# Nanobody design against ribosomal protein uL22

The target is bacterial large ribosomal subunit protein uL22.

Target sequence: MEAKAVARYIRMAPRKSRVIVDLIRGKYVDEAMETLRFTGRRAAGPVQKVLASAIANAKVKFDAKVDILYIKEAFVDKGPTLRRFMPRAMGRATRINKMTSHITVVVAERQ

Starting nanobody, numbered sequentially: QVQLVESGGGLVQPGRSLRLSCAASGYDISLGKSAWYRQAPGKQRELVASIRGDSGIEYADSVKGRFTISRDNGKNTVYLQMNSLKPEDTAVYYCNVGGETYWGQGTQVTVSS

Predicted starting complex, target first:
């Protein structure tokens, strides 16, 4: 039995998001939350939210025992690149490209 | 705010038993691993026992067969039953939950004649 959560359109480059998911893959969910809490990286917040959603889904789907849940799968897909304008002095603006990510976390009970 | 309150420590003779309790508030202990650590004077803090789920129990080699970790999720409390106590078990015992995030203040256990 497993449960999944997906966060789409996270305003973070896929490479930066992948660094975070690589740190937590295979860990028990309580250990993963600790790892995310103490990392200084900006991508930790969105990953924490996706993990929390996966845990909640597991509780709904099969009444999971959270203390034995682990991260079975975690991965990042590239989302669309967003065009933005960065304000400059004297009323000018420049176009900048902002990458997005889709983050997937799958949890299961460890036997 | 998360609080962990240990109790049950004291001075006992070798061969006797003590039961430590750790009552948690502000944190649901069923969400992860619960553990007992100890620190003797001049030594590093060491894992004594941990519990996760029904079958995820670990013990330090020095306490196997003598100590039993358990918990009551309904009372949000972690226990350490310490039997056949030895002078080398003398230490401050700490309750730990939430990975390394939440620690109790410690309870002194002294085993001496």
């Amino acid at each position: 039995m497993e449960a999944k959560a997906v966060a789409r359109y996270i305003r973070m480059a896929p490479r930066k998001s992948r660094v975070i998911v690589d740190l937590i893959r295979g860990k028990y969910v309580d250990e993963a939350m600790e790892t995310l809490r103490f990392t200084g990286r900006r991508a930790a917040g969105p990953v924490q939210k996706v993990l929390a959603s996966a845990i909640a889904n597991a509780k709904v789907k099969f009444d999971a025992k959270v203390d034995i849940l682990y991260i079975k799968e975690a991965f990042v897909d590239k989302g669309p690149t967003l065009r933005r304008f960065m304000p400059r002095a004297m009323g000018r603006a420049t176009r900048i490209n902002k990458m997005t990510s889709h983050i997937t976390v799958v949890v299961a009970e460890r036997q | 705010q998360v609080q962990l309150v240990e109790s049950g420590g004291g001075l006992v003779q070798p061969g006797r038993s003590l039961r430590l309790s750790c009552a948690a508030s502000g944190y649901d202990i069923s969400l992860g691993k619960s553990a007992w650590y100890r620190q003797a004077p001049g030594k590093q803090r060491e894992l004594v026992a941990s519990i996760r789920g029904d079958s995820g129990i670990e013990y330090a080699d020095s306490v196997k067969g003598r100590f039993t970790i358990s918990r009551d999720n309904g009372k949000n409390t972690v226990y350490l039953q310490m039997n056949s106590l030895k002078p080398e078990d003398t230490a401050v015992y700490y309750c730990n939950v939430g990975g390394e995030t939440y620690w109790g203040q410690g309870t002194q256990v002294t085993v001496s004649s």

All structures and binding outcomes here are computed, and none has been tested by experiment.

## Contacts with the target's acidic residues

The first candidate, K33R/R52T/G99Y, is far less likely to bind than the starting design, by the model, and has no reliable pose. Originally, Lys33 in CDR1 makes a backbone hydrogen bond with target Asp30, while Arg52 in CDR2 forms salt bridges with target Asp30 and Glu31. Threonine lacks arginine's reach and charge, a plausible cause among the three mutations.

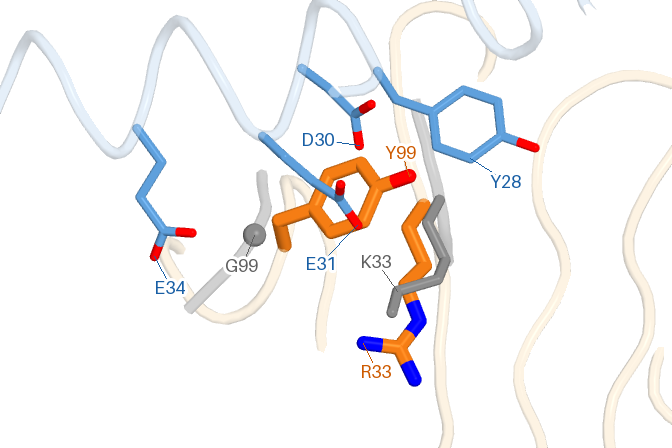
G99Y and K33R, overlaid on the earlier pose near target Asp30, Glu31 and Glu34, with old side chains gray, new ones orange and target residues blue. These views use one predicted model apiece and draw its polar contacts as dashes; only those that persist from model to model count as bonds in the text.

With S30A/G53A/Y102W, predicted affinity decreases sharply. Ser30 and Gly53 both hold target Asp67 through backbone hydrogen bonds, and Tyr102 only grazes target Arg37. Alanine retains the backbone groups but may alter loop shape; the model cannot place this candidate with confidence.

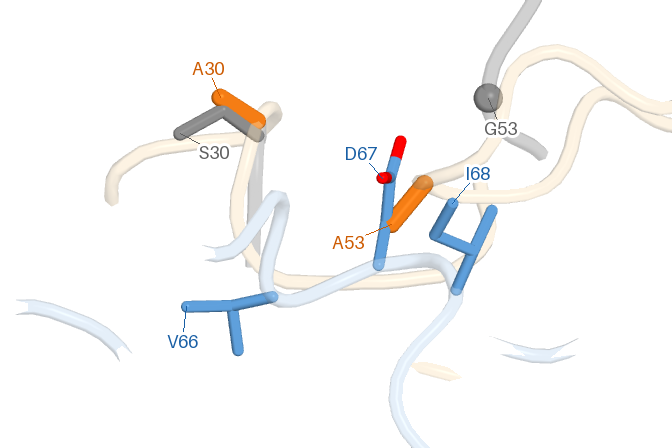
G53A and S30A on the earlier pose, beside target Val66, Asp67 and Ile68.

S30T/G53L/G99T also makes binding much less likely in the model. Branched side chains replace small residues at the same Asp67 contacts and at position 99, near target Glu34. Crowding could explain why no clear pose emerges.

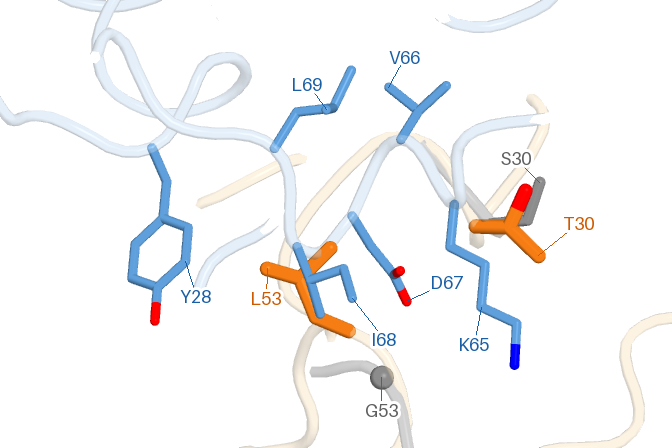
G53L and S30T on the earlier pose, around target Lys65 to Leu69.

Next comes L31H/G53K/D54Y, with a steep fall in predicted affinity and no dependable pose. Leu31 packs against target Val66, and Asp54 pairs with target Lys65. The mutations make the first contact more polar and remove the charge from the second, besides replacing Gly53.

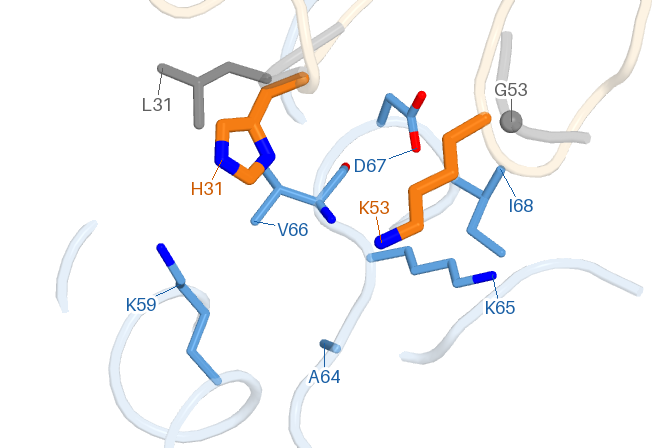
L31H and G53K on the earlier pose, near target Lys65, Val66 and Asp67.

By the model, D28I/G56N is far less likely to bind. Neither original residue touches the target steadily, so contacts do not explain the loss of a defined pose.

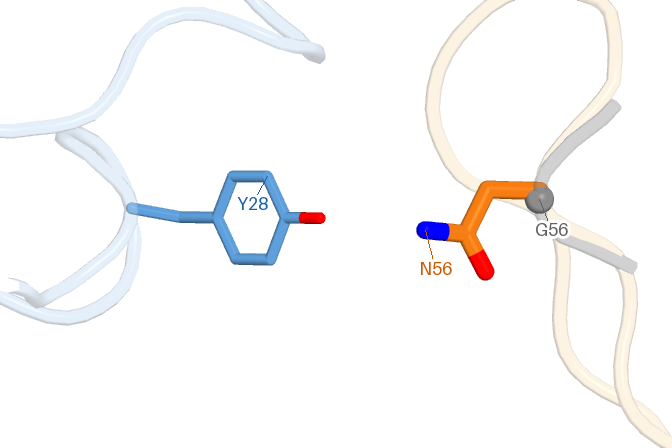
G56N on the earlier pose, near target Tyr28.

For R52Y/E100H, predicted affinity drops greatly and placement is uncertain. Besides its salt bridges, Arg52 packs against target Tyr28 and Asp67 and hydrogen-bonds to the Asp67 backbone. Tyrosine could pack but cannot supply the charge. The backbone hydrogen bond between Glu100 and target Glu34 may also be disturbed.

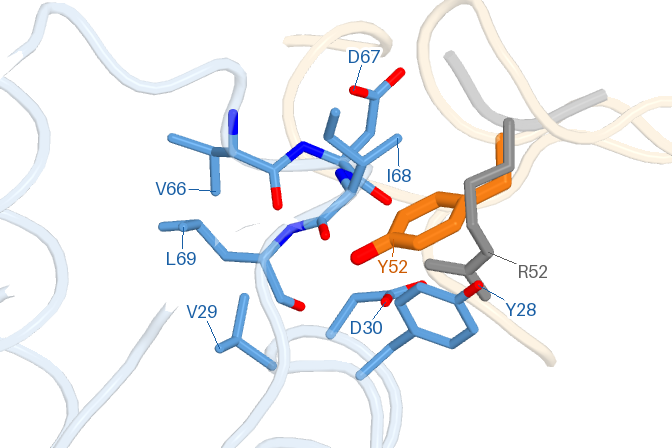
R52Y on the earlier pose, among target Tyr28, Asp30 and Asp67.

## CDR3 and the neighbouring loops

G53D/G98R/T101V decreases predicted affinity. The nanobody adopts a different pose, in which Asp53 trades the bond to target Asp67 for contacts with target Lys27 and Thr35. Arg98, replacing a glycine that brushed target Glu34, pairs with target Asp30 and bonds to the Asp67 backbone, much as Arg52 does in the starting design. Val101 makes little contact. New salt bridges alone evidently do not ensure a better interface.

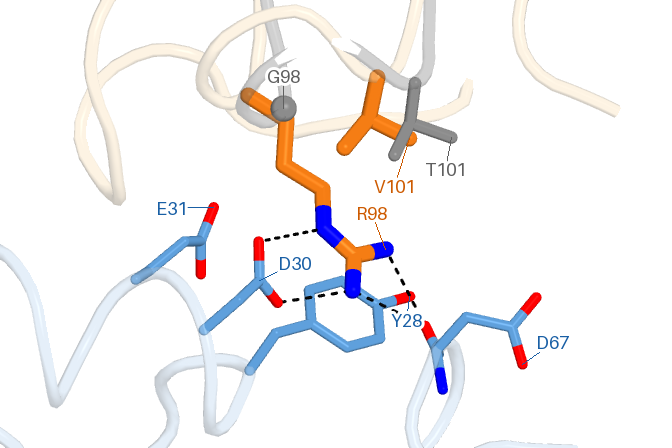
G98R and T101V near target Tyr28, Asp30, Glu31 and Asp67, with the old binder laid onto the new pose.

The model rates G32H/K33Y much less likely to bind and settles on no pose. Gly32 lies close to target Asp30 and Asp67, where a ring may not fit, and losing Lys33 removes a positive charge beside these acids.

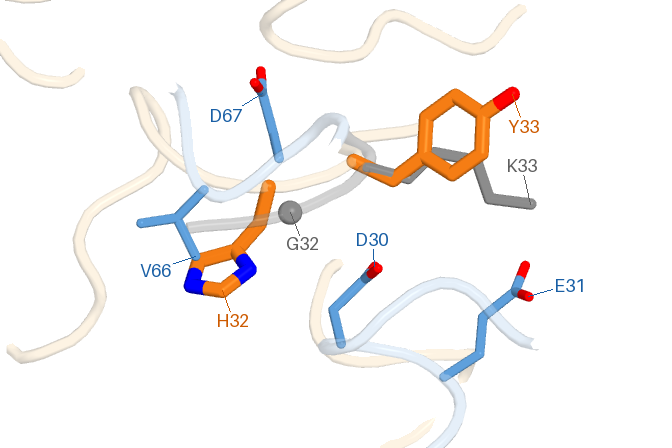
K33Y and G32H on the earlier pose, near target Asp30, Glu31 and Asp67.

A large decrease in predicted affinity follows L31H/G99E/T101S, again without a trustworthy pose. Histidine may suit target Val66 less well than leucine, and Glu99 brings negative charge toward target Glu34. Thr101 had only light contacts to lose.

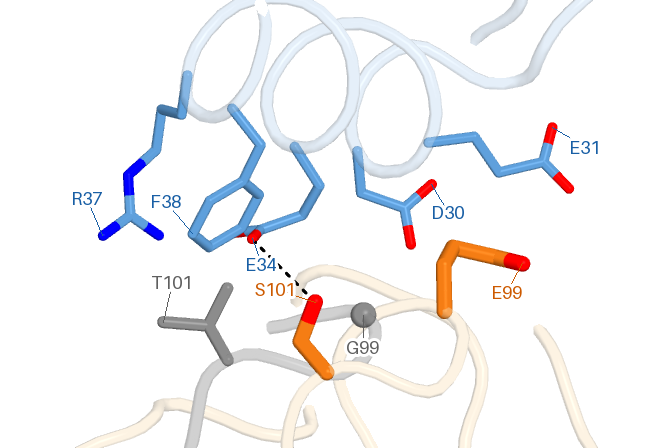
T101S and G99E beside target Glu31, Glu34, Arg37 and Phe38.

With G98V/G99A, predicted affinity increases, and this candidate replaces the starting design as the best design so far. Both glycines brushed target Glu34. Val98 now also grazes target Asp30 and Arg37, and Ala99 approaches Glu31, while Glu100 loses its backbone bond to Glu34. These faint contacts explain little, although replacing glycines may stiffen CDR3 usefully.

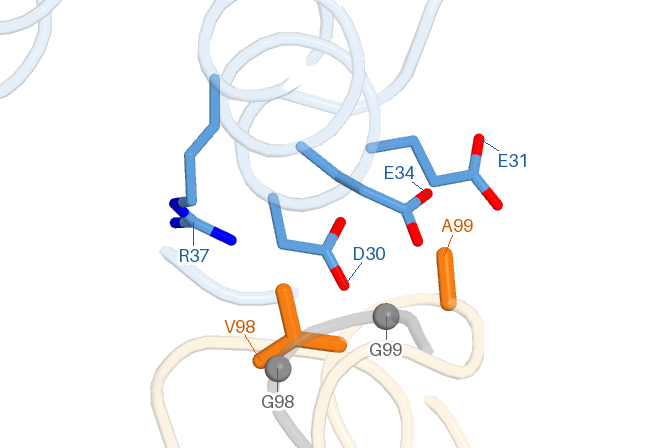
G98V and G99A against target Asp30, Glu31, Glu34 and Arg37.

## Position 31 and its surroundings

L31F/D54E/V98G is more likely to bind, by the model, and becomes the best design so far, with Ala99 retained. Where leucine packed only on target Val66, Phe31 also reaches target Val29, Asp30, Met33 and Ile55. The broad ring appears to fill a largely hydrophobic patch between helices and a loop. Glu54 preserves the salt bridge with target Lys65, and with Gly98 restored, Ala99 packs on target Glu34. Phe31 is the likeliest contributor, though it is not tested alone.

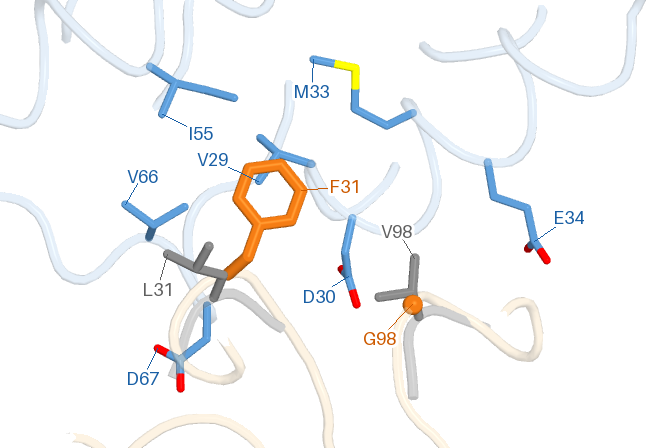
L31F and V98G, with target Val29, Met33, Glu34, Ile55 and Val66.

Predicted affinity falls steeply with F31K/A99N. Lys31 merely skims target Asp30, Val66 and Asp67, leaving the hydrophobic patch unfilled. Asn99 gains hydrogen bonds to target Asp30 but gives up alanine's packing on Glu34, and the new bonds apparently cannot compensate.

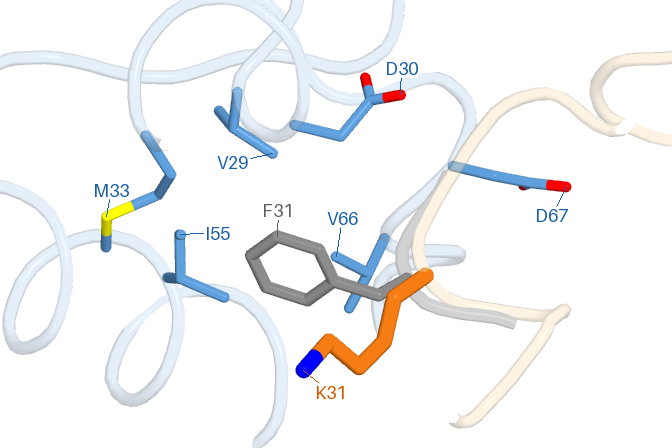
F31K beside target Val29, Met33, Ile55 and Val66.

F31V/G32F/G98R leaves the nanobody far less likely to bind in the model, with no convincing pose. Valine is probably too short to cover phenylalanine's patch, while both glycines, previously in light contact with the target's acids, acquire bulky side chains.

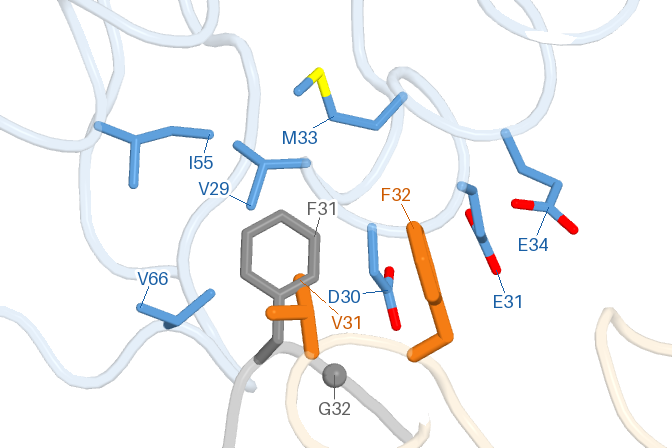
F31V and G32F near target Val29, Asp30, Met33 and Val66.

For G32S/R52K/T101I, the predicted decrease in affinity is large and the pose unresolved. Lysine keeps the charge of Arg52 but lacks the flat guanidinium group that can bond to several partners at once. Isoleucine also removes the hydroxyl of Thr101, which by now hydrogen-bonds to target Glu34, and Gly32 is replaced again.

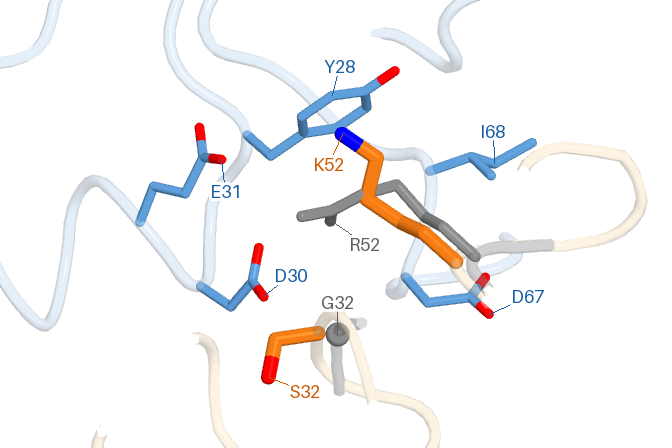
R52K and G32S on the earlier pose, near target Tyr28, Asp30, Glu31 and Asp67.

F31I/A99P/E100I sharply decreases predicted affinity. Ile31 packs only on target Val66, and neighbouring Ser30 loses its backbone bond to target Asp67. Pro99 still packs against the target helix, and Ile100 touches Glu34 as lightly as glutamate did, which points toward CDR1 as the cause.

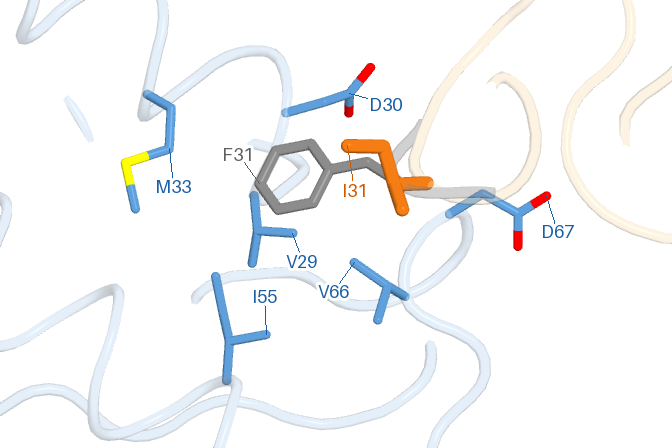
F31I with target Val29, Met33, Ile55, Val66 and Asp67.

Binding becomes much less likely, by the model, with S30Y/G32L/R52Y. No pose can be assigned confidently. The candidate adds bulk at two small residues beside target Asp67 and removes the salt bridges of Arg52; either could be disruptive.

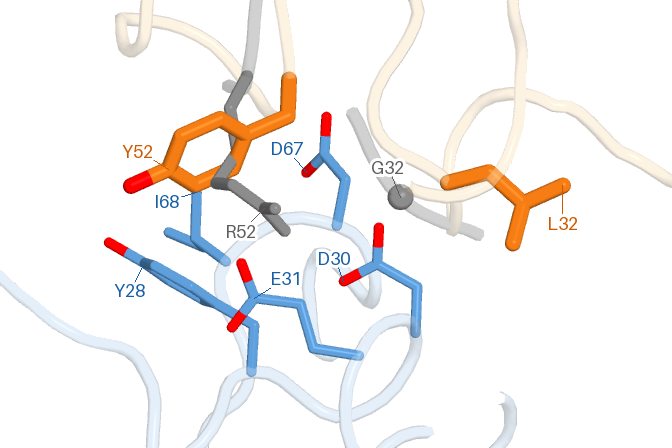
R52Y and G32L on the earlier pose, near target Tyr28, Asp30, Glu31 and Asp67.

F31I/A99S brings a marked drop in predicted affinity. Ser99 keeps the packing on target Glu34 and adds a hydrogen bond, whereas Ile31 again reaches only target Val66. This suggests that position 31 needs size and shape as well as hydrophobicity.

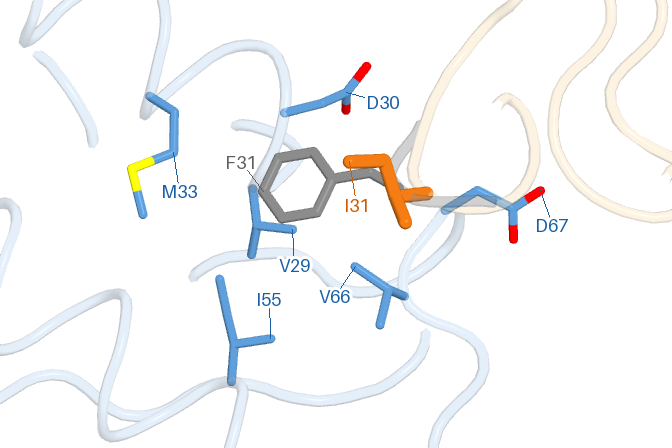
F31I beside target Val29, Asp30, Met33, Ile55 and Val66.

## The edges of CDR2 and CDR3

With S55R/E58K/E100T, predicted affinity increases, and all three mutations are kept. Ser55 had no steady contact, but Arg55 reaches target Gln111 with a hydrogen bond. Thr100 bonds to target Glu34 through both backbone and side chain, where Glu100 hardly touched it. Position 58 remains out of contact. All three mutations make the binder more positive, which may suit this acidic surface, but their effects cannot be separated.

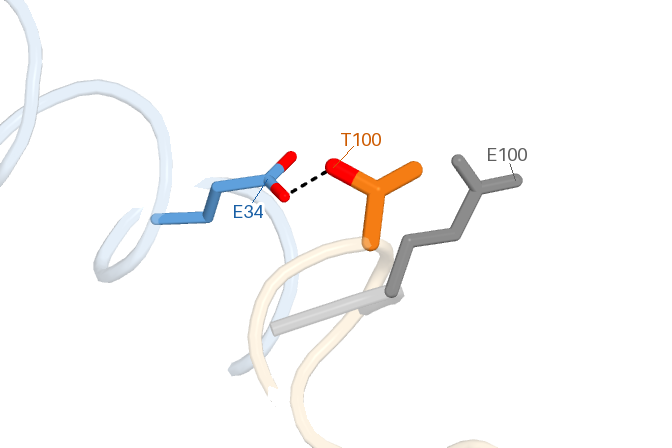
E100T beside target Glu34.

## What the target wants from a binder

The best design overall is L31F/D54E/S55R/E58K/G99A/E100T. It has a confidently modelled interface and far higher predicted affinity than the starting design.

Final sequence: QVQLVESGGGLVQPGRSLRLSCAASGYDISFGKSAWYRQAPGKQRELVASIRGERGIKYADSVKGRFTISRDNGKNTVYLQMNSLKPEDTAVYYCNVGATTYWGQGTQVTVSS

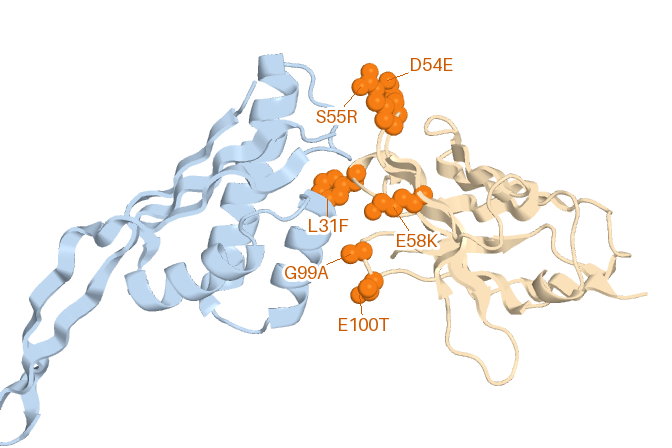
The final complex, with the target pale blue, the binder pale orange and side chains that differ from the start as orange spheres.

The predictions favor a large aromatic residue, Phe31, on the patch formed by target Val29, Met33, Ile55 and Val66. Around it they favor charge complementarity: Arg52 against target Asp30 and Glu31, framework Arg71 against target Asp67, and an acid at position 54 against target Lys65. Ser30 and Gly53 hold target Asp67 through backbone bonds, Lys33 similarly holds Asp30, and Arg55 extends the interface to target Gln111.

Along the target helix, the preferred CDR3 has small or hydroxyl-bearing side chains. Ala99 packs on target Glu34, Thr100 and Thr101 hydrogen-bond to it, and Tyr102 bonds to target Arg37.

The predictions argue against smaller or polar residues at position 31, replacing Arg52 even with lysine, and enlarging Ser30, Gly32 or Gly53. Because every candidate carries several mutations, these preferences are inferred from patterns across candidates.